Interviewer: The target is a MafI family immunity protein from Hafnia: MNIKYQEIENHLSSLLKALEQIFSSSEIAEVHEFIDYGEYGCALDTVMDIITDENKIINNYVLTKIINIYIIMDLDFDIARNKLSKYIIE

The starting nanobody, numbered sequentially along its chain, is: QVQLQESGGGLVQAGESLRLSCAASGGTFSLYSMGWFRQAPGKEREFVASIAVDRKEGYAMDFVKGRFTISRDNSKNTLYLQMNSLKPEDTAVYYCAAATNFGGGRRPESYDYWGQGTQVTVSS

Designer: Every structure and binding effect here is a computed estimate that experiments would have to confirm.

Interviewer: What's K56R, in the binder's CDR2, likely to do to binding?

Designer: Likely nothing. Neither lysine nor arginine keeps a lasting contact with the target here. The starting design remains the incumbent, our best so far.

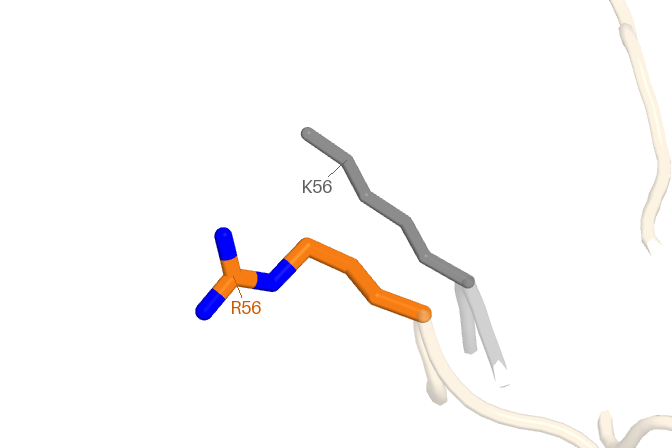
K56R has no target residue near enough to draw; close-ups show old side chains in gray, new ones in orange and target residues in blue. Throughout, dashed lines are the polar contacts of just the one model drawn; some don't hold up in repeat predictions, and the text doesn't count them.

Interviewer: Predict the direction in which G104Y/R107W, both in CDR3, shifts affinity.

Designer: Downward; affinity likely drops sharply, and the mutant has no reliable docked structure. Gly104 sits lightly against the target's Gly41, while Arg107 forms salt bridges with its Asp45 and Asp49. Tyrosine may crowd the loop, and tryptophan cannot pair with those charges, but this mutant can't separate the two effects.

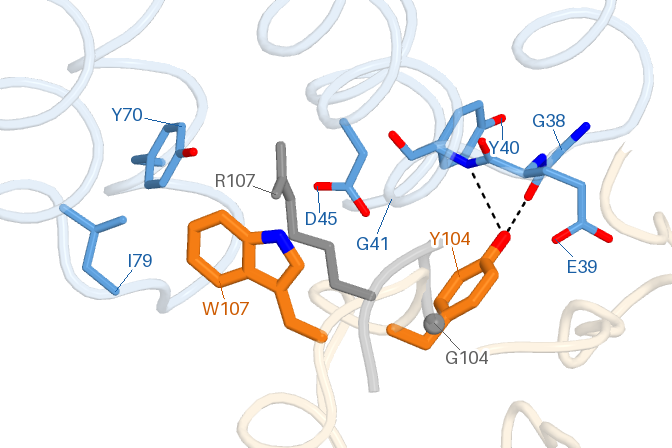
G104Y/R107W is shown with target residues including Glu39, Gly41 and Asp45.

Interviewer: Suppose G105E/R106H were introduced into the same loop. What would happen to binding?

Designer: It would probably weaken greatly, with no trustworthy binding arrangement. Gly105 skims the target's Gly41, Cys42 and Asp45. Arg106 lies against its Phe34, Cys42 and Asp45, hydrogen bonding to Thr46 and, through its own backbone, to Asp45. Glutamate could be repelled by this acidic surface, or histidine could fit poorly.

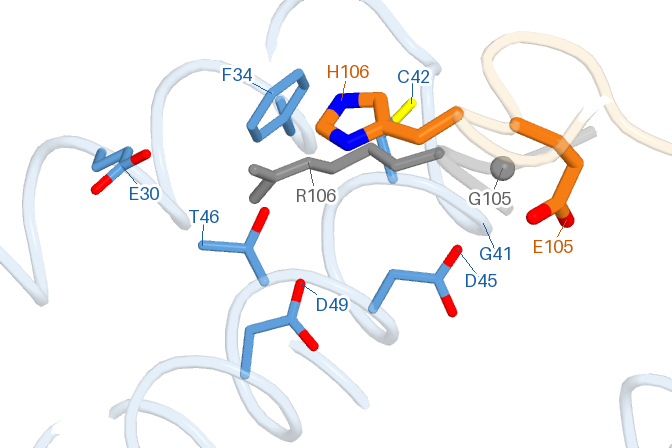
G105E/R106H appears near the target's Phe34, Cys42, Asp45 and Thr46.

Interviewer: Is binding gained or reduced with S50A, in CDR2?

Designer: Gained, by prediction. Ser50 hydrogen bonds to the target's Glu39, whereas alanine simply rests against it. The binder's backbone at Ile51 and Ala52 already bonds to Glu39, so the hydroxyl may be dispensable and a methyl the easier fit. This mutant becomes the incumbent.

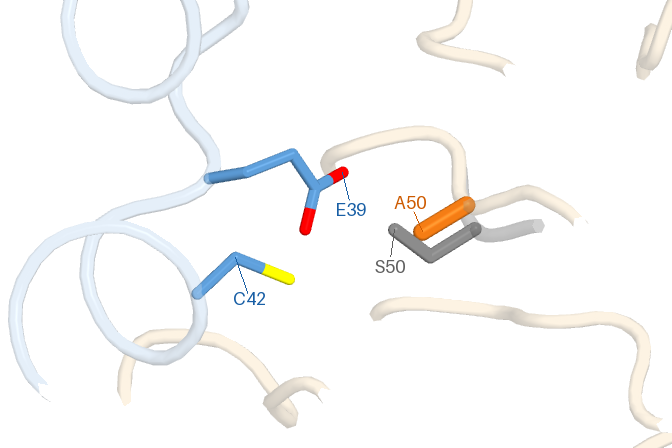
S50A is drawn with the target's Glu39 and Cys42.

Interviewer: What is the expected affinity change for the N101D variant, in CDR3?

Designer: None to speak of. Asn101 only grazes the target's Tyr5, Met73 and Leu75, and aspartate grazes just Tyr5. The position seems too peripheral for the charge to matter. The incumbent stays.

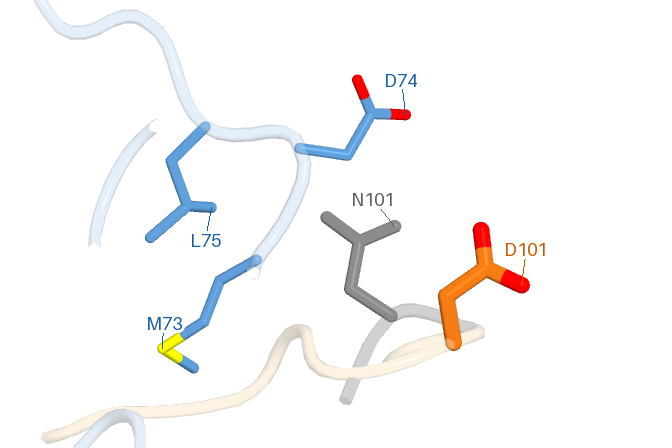
N101D is shown beside the target's Met73, Asp74 and Leu75.

Interviewer: What's G104S, also in CDR3, likely to do to binding?

Designer: Likely diminish it. Glycine's faint contact with the target's Gly41 gives way to a hydrogen bond between the serine's backbone and that of the target's Cys42, so the contacts don't explain the loss. Perhaps the loop needs glycine's flexibility or small size.

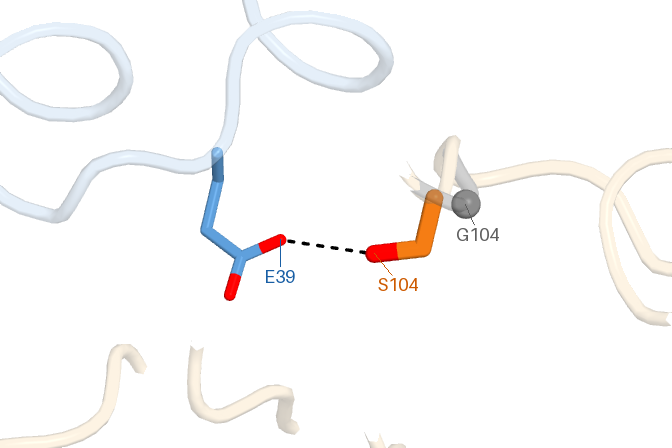
G104S appears with the target's Glu39.

Interviewer: Which way does F102L, in that loop, shift affinity?

Designer: Neither direction; affinity is likely unchanged. Phe102 nestles against the target's Lys4, Tyr5, Ile8 and Met73, and leucine reaches all but Ile8. This largely hydrophobic patch apparently accepts a nonpolar side chain without needing a ring. The incumbent keeps phenylalanine.

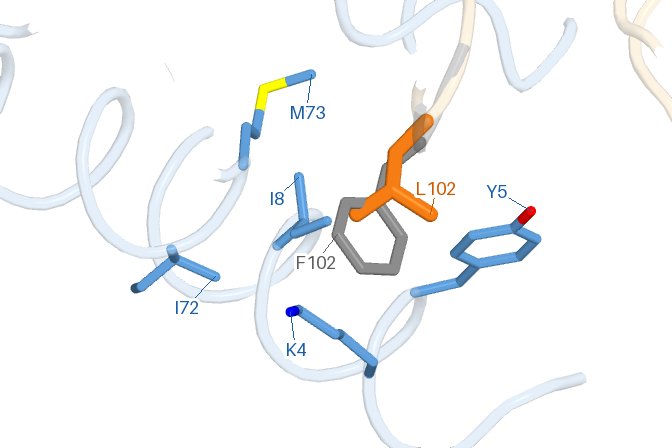
F102L is shown among the target's Lys4, Tyr5, Ile8, Ile72 and Met73.

Interviewer: Suppose Y59F/R106V were introduced, in CDR2 and CDR3. What would happen?

Designer: Probably little change at all. Like Tyr59, phenylalanine lies against the target's Glu33, Phe34 and Tyr37. Valine gives up the Phe34 and Thr46 contacts, along with a salt bridge that the incumbent's Arg106 makes to the target's Glu30. It still meets Cys42 and Asp45 and keeps the backbone bond to Asp45. Unless the replacements offset each other, neither the hydroxyl nor the charge is essential. The incumbent holds.

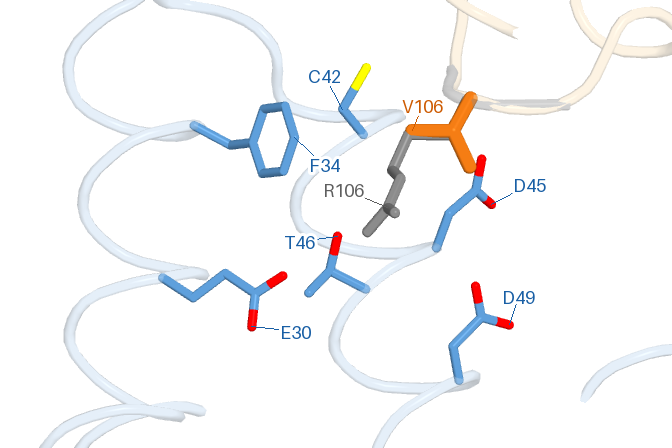
R106V is drawn with target residues including Glu30, Phe34, Cys42 and Asp45.

Interviewer: Is binding gained or reduced with R55P, in CDR2?

Designer: Reduced, in the model. Arg55 leans on the target's Tyr37, while proline makes no persistent contact. The binder's Glu57 picks up Tyr37 and Arg107 gains a backbone bond to the target's Asp45, but Ala50 loses touch with Glu39. Proline may reshape the loop as well as shortening its reach.

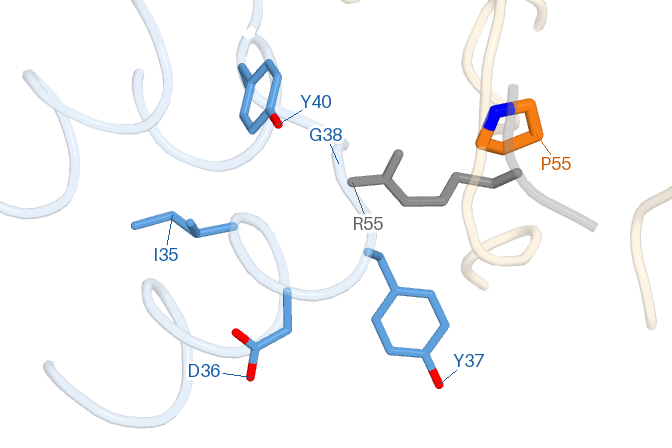
R55P is shown near the target's Asp36, Tyr37 and Gly38.

Interviewer: What affinity change is expected for G104L, in CDR3?

Designer: A large decrease, with no dependable model of the complex. Glycine only brushes the target's Gly41, yet serine and leucine each fare worse on their own. I infer that this part of the loop has little room for a side chain.

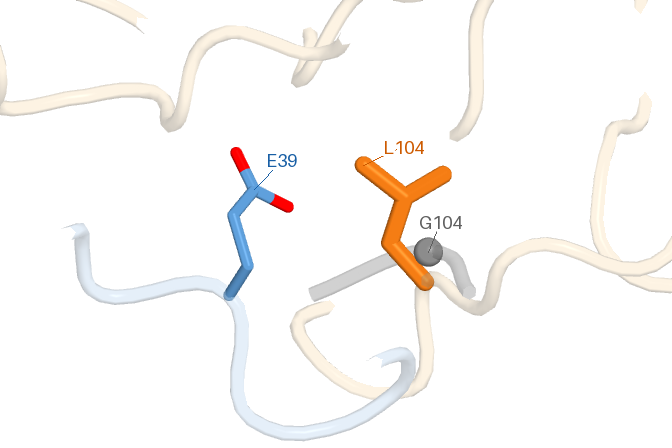
G104L appears alongside the target's Glu39.

Interviewer: What's G58D, in CDR2, likely to do to binding?

Designer: Likely diminish it. Gly58 grazes the target's Tyr37, but aspartate finds no stable partner, and the interface shifts. The binder's Met61 gains contact with the target's Phe34 and Tyr37, and Asn101 with Leu75. Meanwhile, framework residue Phe47 leaves the target's Cys42, and both Ala50 and the Ile51 backbone let go of Glu39. That loosened hold plausibly explains the drop.

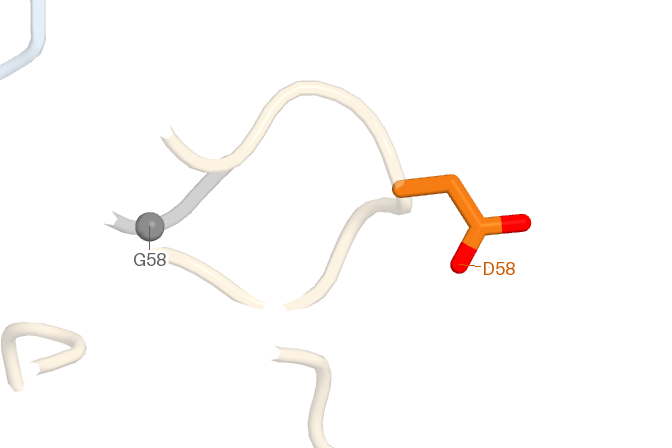
G58D is shown with the old binder laid onto the new pose and no target residue close enough to draw.

Interviewer: Predict how R106P, in CDR3, shifts affinity.

Designer: Downward; affinity likely falls steeply, and no convincing complex emerges. Arginine's backbone bond to the target's Asp45 survives in the valine mutant, which is predicted to bind about as well as the incumbent. Proline has no amide hydrogen and restricts the backbone, so I suspect that bond or the loop's shape matters more than the charge.

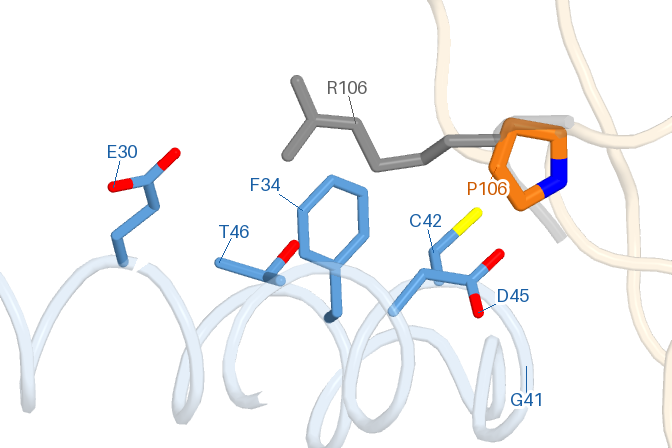
R106P is drawn with target residues including Phe34, Cys42, Asp45 and Thr46.

Interviewer: Suppose Y32R were introduced into CDR1. What would happen to binding?

Designer: It would likely improve. Tyr32 has no consistent contact, whereas arginine reaches the target's Tyr5, and the binder's neighboring Ser33 gains a hydrogen bond to the target's Glu39. A long, positive side chain plausibly suits both an aromatic partner and an acidic target. This is the new incumbent, carrying Y32R/S50A.

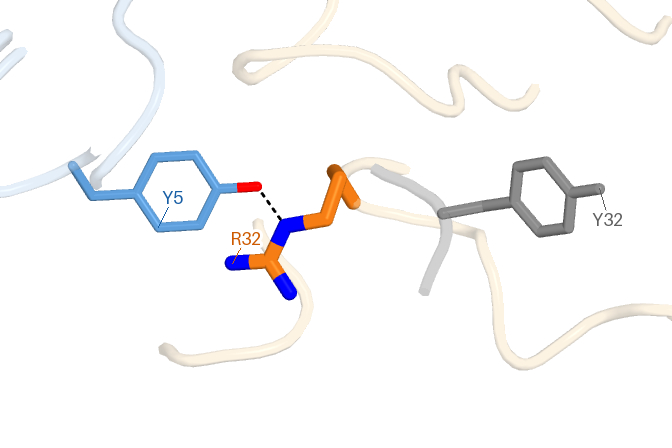
Y32R is shown with the target's Tyr5.

Interviewer: Is binding gained or reduced with S33N/Y111F, in CDR1 and CDR3?

Designer: Reduced, the prediction says. Asparagine keeps serine's hydrogen bond to the target's Glu39, while phenylalanine loses Tyr111's slight contact with its Cys42. The binder's Asp54 gains the target's Tyr5, but Phe47 parts from Phe34, Ala50 from Glu39, and Arg55 from the Asp36 backbone. Either replacement could be behind that rearrangement.

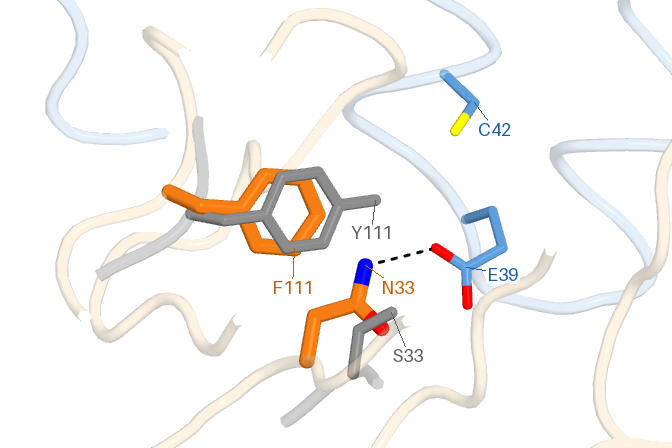
S33N/Y111F appears with the target's Glu39 and Cys42.

Interviewer: What is the expected affinity change for E57D/G103I, in CDR2 and CDR3?

Designer: A decrease. Glu57 rests on the target's Tyr37, which the shorter aspartate hardly reaches. Gly103 has no regular contact, while isoleucine meets the target's Met73 and Leu75 and bonds backbone to backbone with Gly41. However, the binder's Ala52 loses the target's Gly38. The new CDR3 contacts may not make up for a looser CDR2, though neither replacement is isolated.

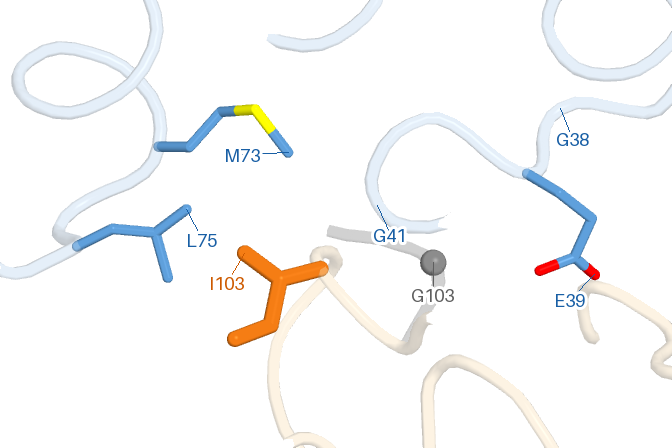
G103I is drawn with target residues including Gly41, Met73 and Leu75.

Interviewer: What's Y59L/G105Q, in the same two loops, likely to do to binding?

Designer: Likely diminish it severely; the mutant has no credible docked arrangement. Leucine removes the ring lying against the target's Glu33, Phe34 and Tyr37. Glutamine adds bulk where Gly105 passes close to its Gly41, Cys42 and Asp45. Either could be responsible, since neither position is changed alone.

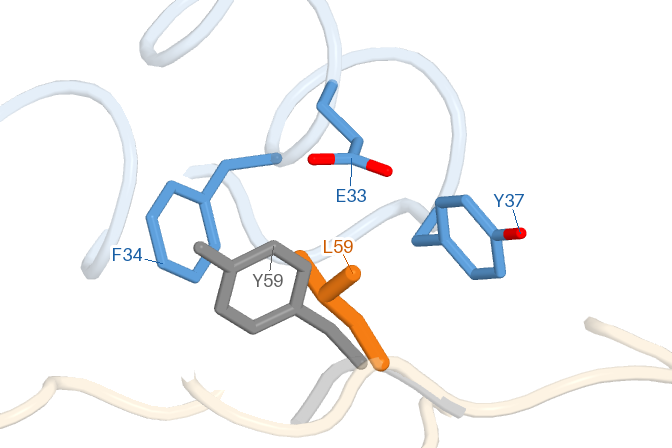
Y59L is shown beside the target's Glu33, Phe34 and Tyr37.

Interviewer: In which direction does N101G/R106K, both in CDR3, shift affinity?

Designer: Upward; affinity likely rises. Glycine grazes the target's Lys4 as well as the Tyr5 that asparagine brushes. Lysine drops the Glu30 salt bridge but keeps arginine's contacts with the target's Phe34, Cys42, Asp45 and Thr46. The binder's Phe102 gains the target's Ile72, and Gly104 bonds backbone to backbone with Cys42, although Ser33 loses Glu39 and Phe47 loses Phe34. The loop may seat better, but neither replacement can take sole credit. This mutant becomes the incumbent.

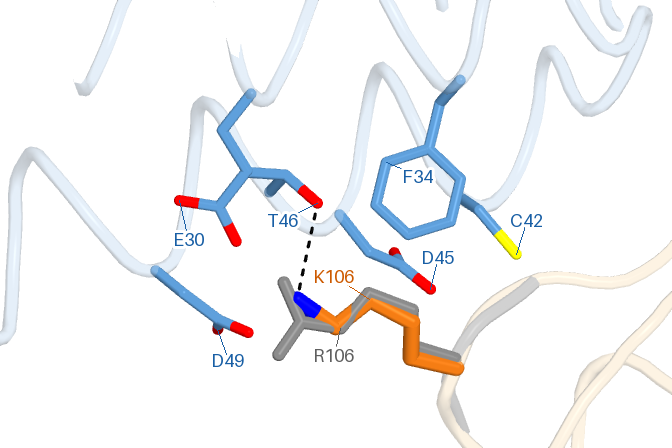
R106K appears with target residues including Glu30, Phe34, Asp45 and Thr46.

Interviewer: Which design is best overall?

Designer: The one carrying Y32R/S50A/N101G/R106K. It is predicted to bind far better than the start, with a confidently modelled interface. Its sequence is: QVQLQESGGGLVQAGESLRLSCAASGGTFSLRSMGWFRQAPGKEREFVAAIAVDRKEGYAMDFVKGRFTISRDNSKNTLYLQMNSLKPEDTAVYYCAAATGFGGGKRPESYDYWGQGTQVTVSS

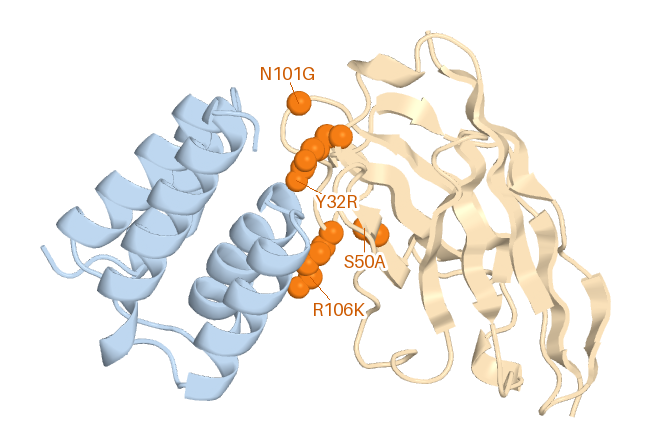
The whole final complex shows the target in pale blue and the binder in pale orange, with side chains that differ from the start as orange spheres.

Interviewer: What does this target want from a binder?

Designer: The predictions favor a close fit around the target's Gly38 and Glu39, with small Ala50 beside the backbone bonds from binder residues 51 and 52. They favor an aromatic ring at binder position 59 against the target's Phe34 and Tyr37, and a hydrophobic side chain at 102 against its Tyr5 and Met73. The framework's Phe47 covers the target's Cys42.

Long, positive side chains suit the largely acidic surface. In the final model, the binder's Arg55 pairs with the target's Glu9, Lys65 with Glu33, and Arg107 with Asp45 and Asp49, despite the target's nearby Lys83. Arg32 reaches the target's Tyr5 and Gly38 backbone. At binder position 106, the backbone bond to Asp45 appears more important than charge, and the best design has lysine there.

The predictions argue against proline at binder positions 55 and 106, aspartate at 58, and replacing Gly104. Keeping Gly105 also looks prudent, though that evidence comes only from paired replacements.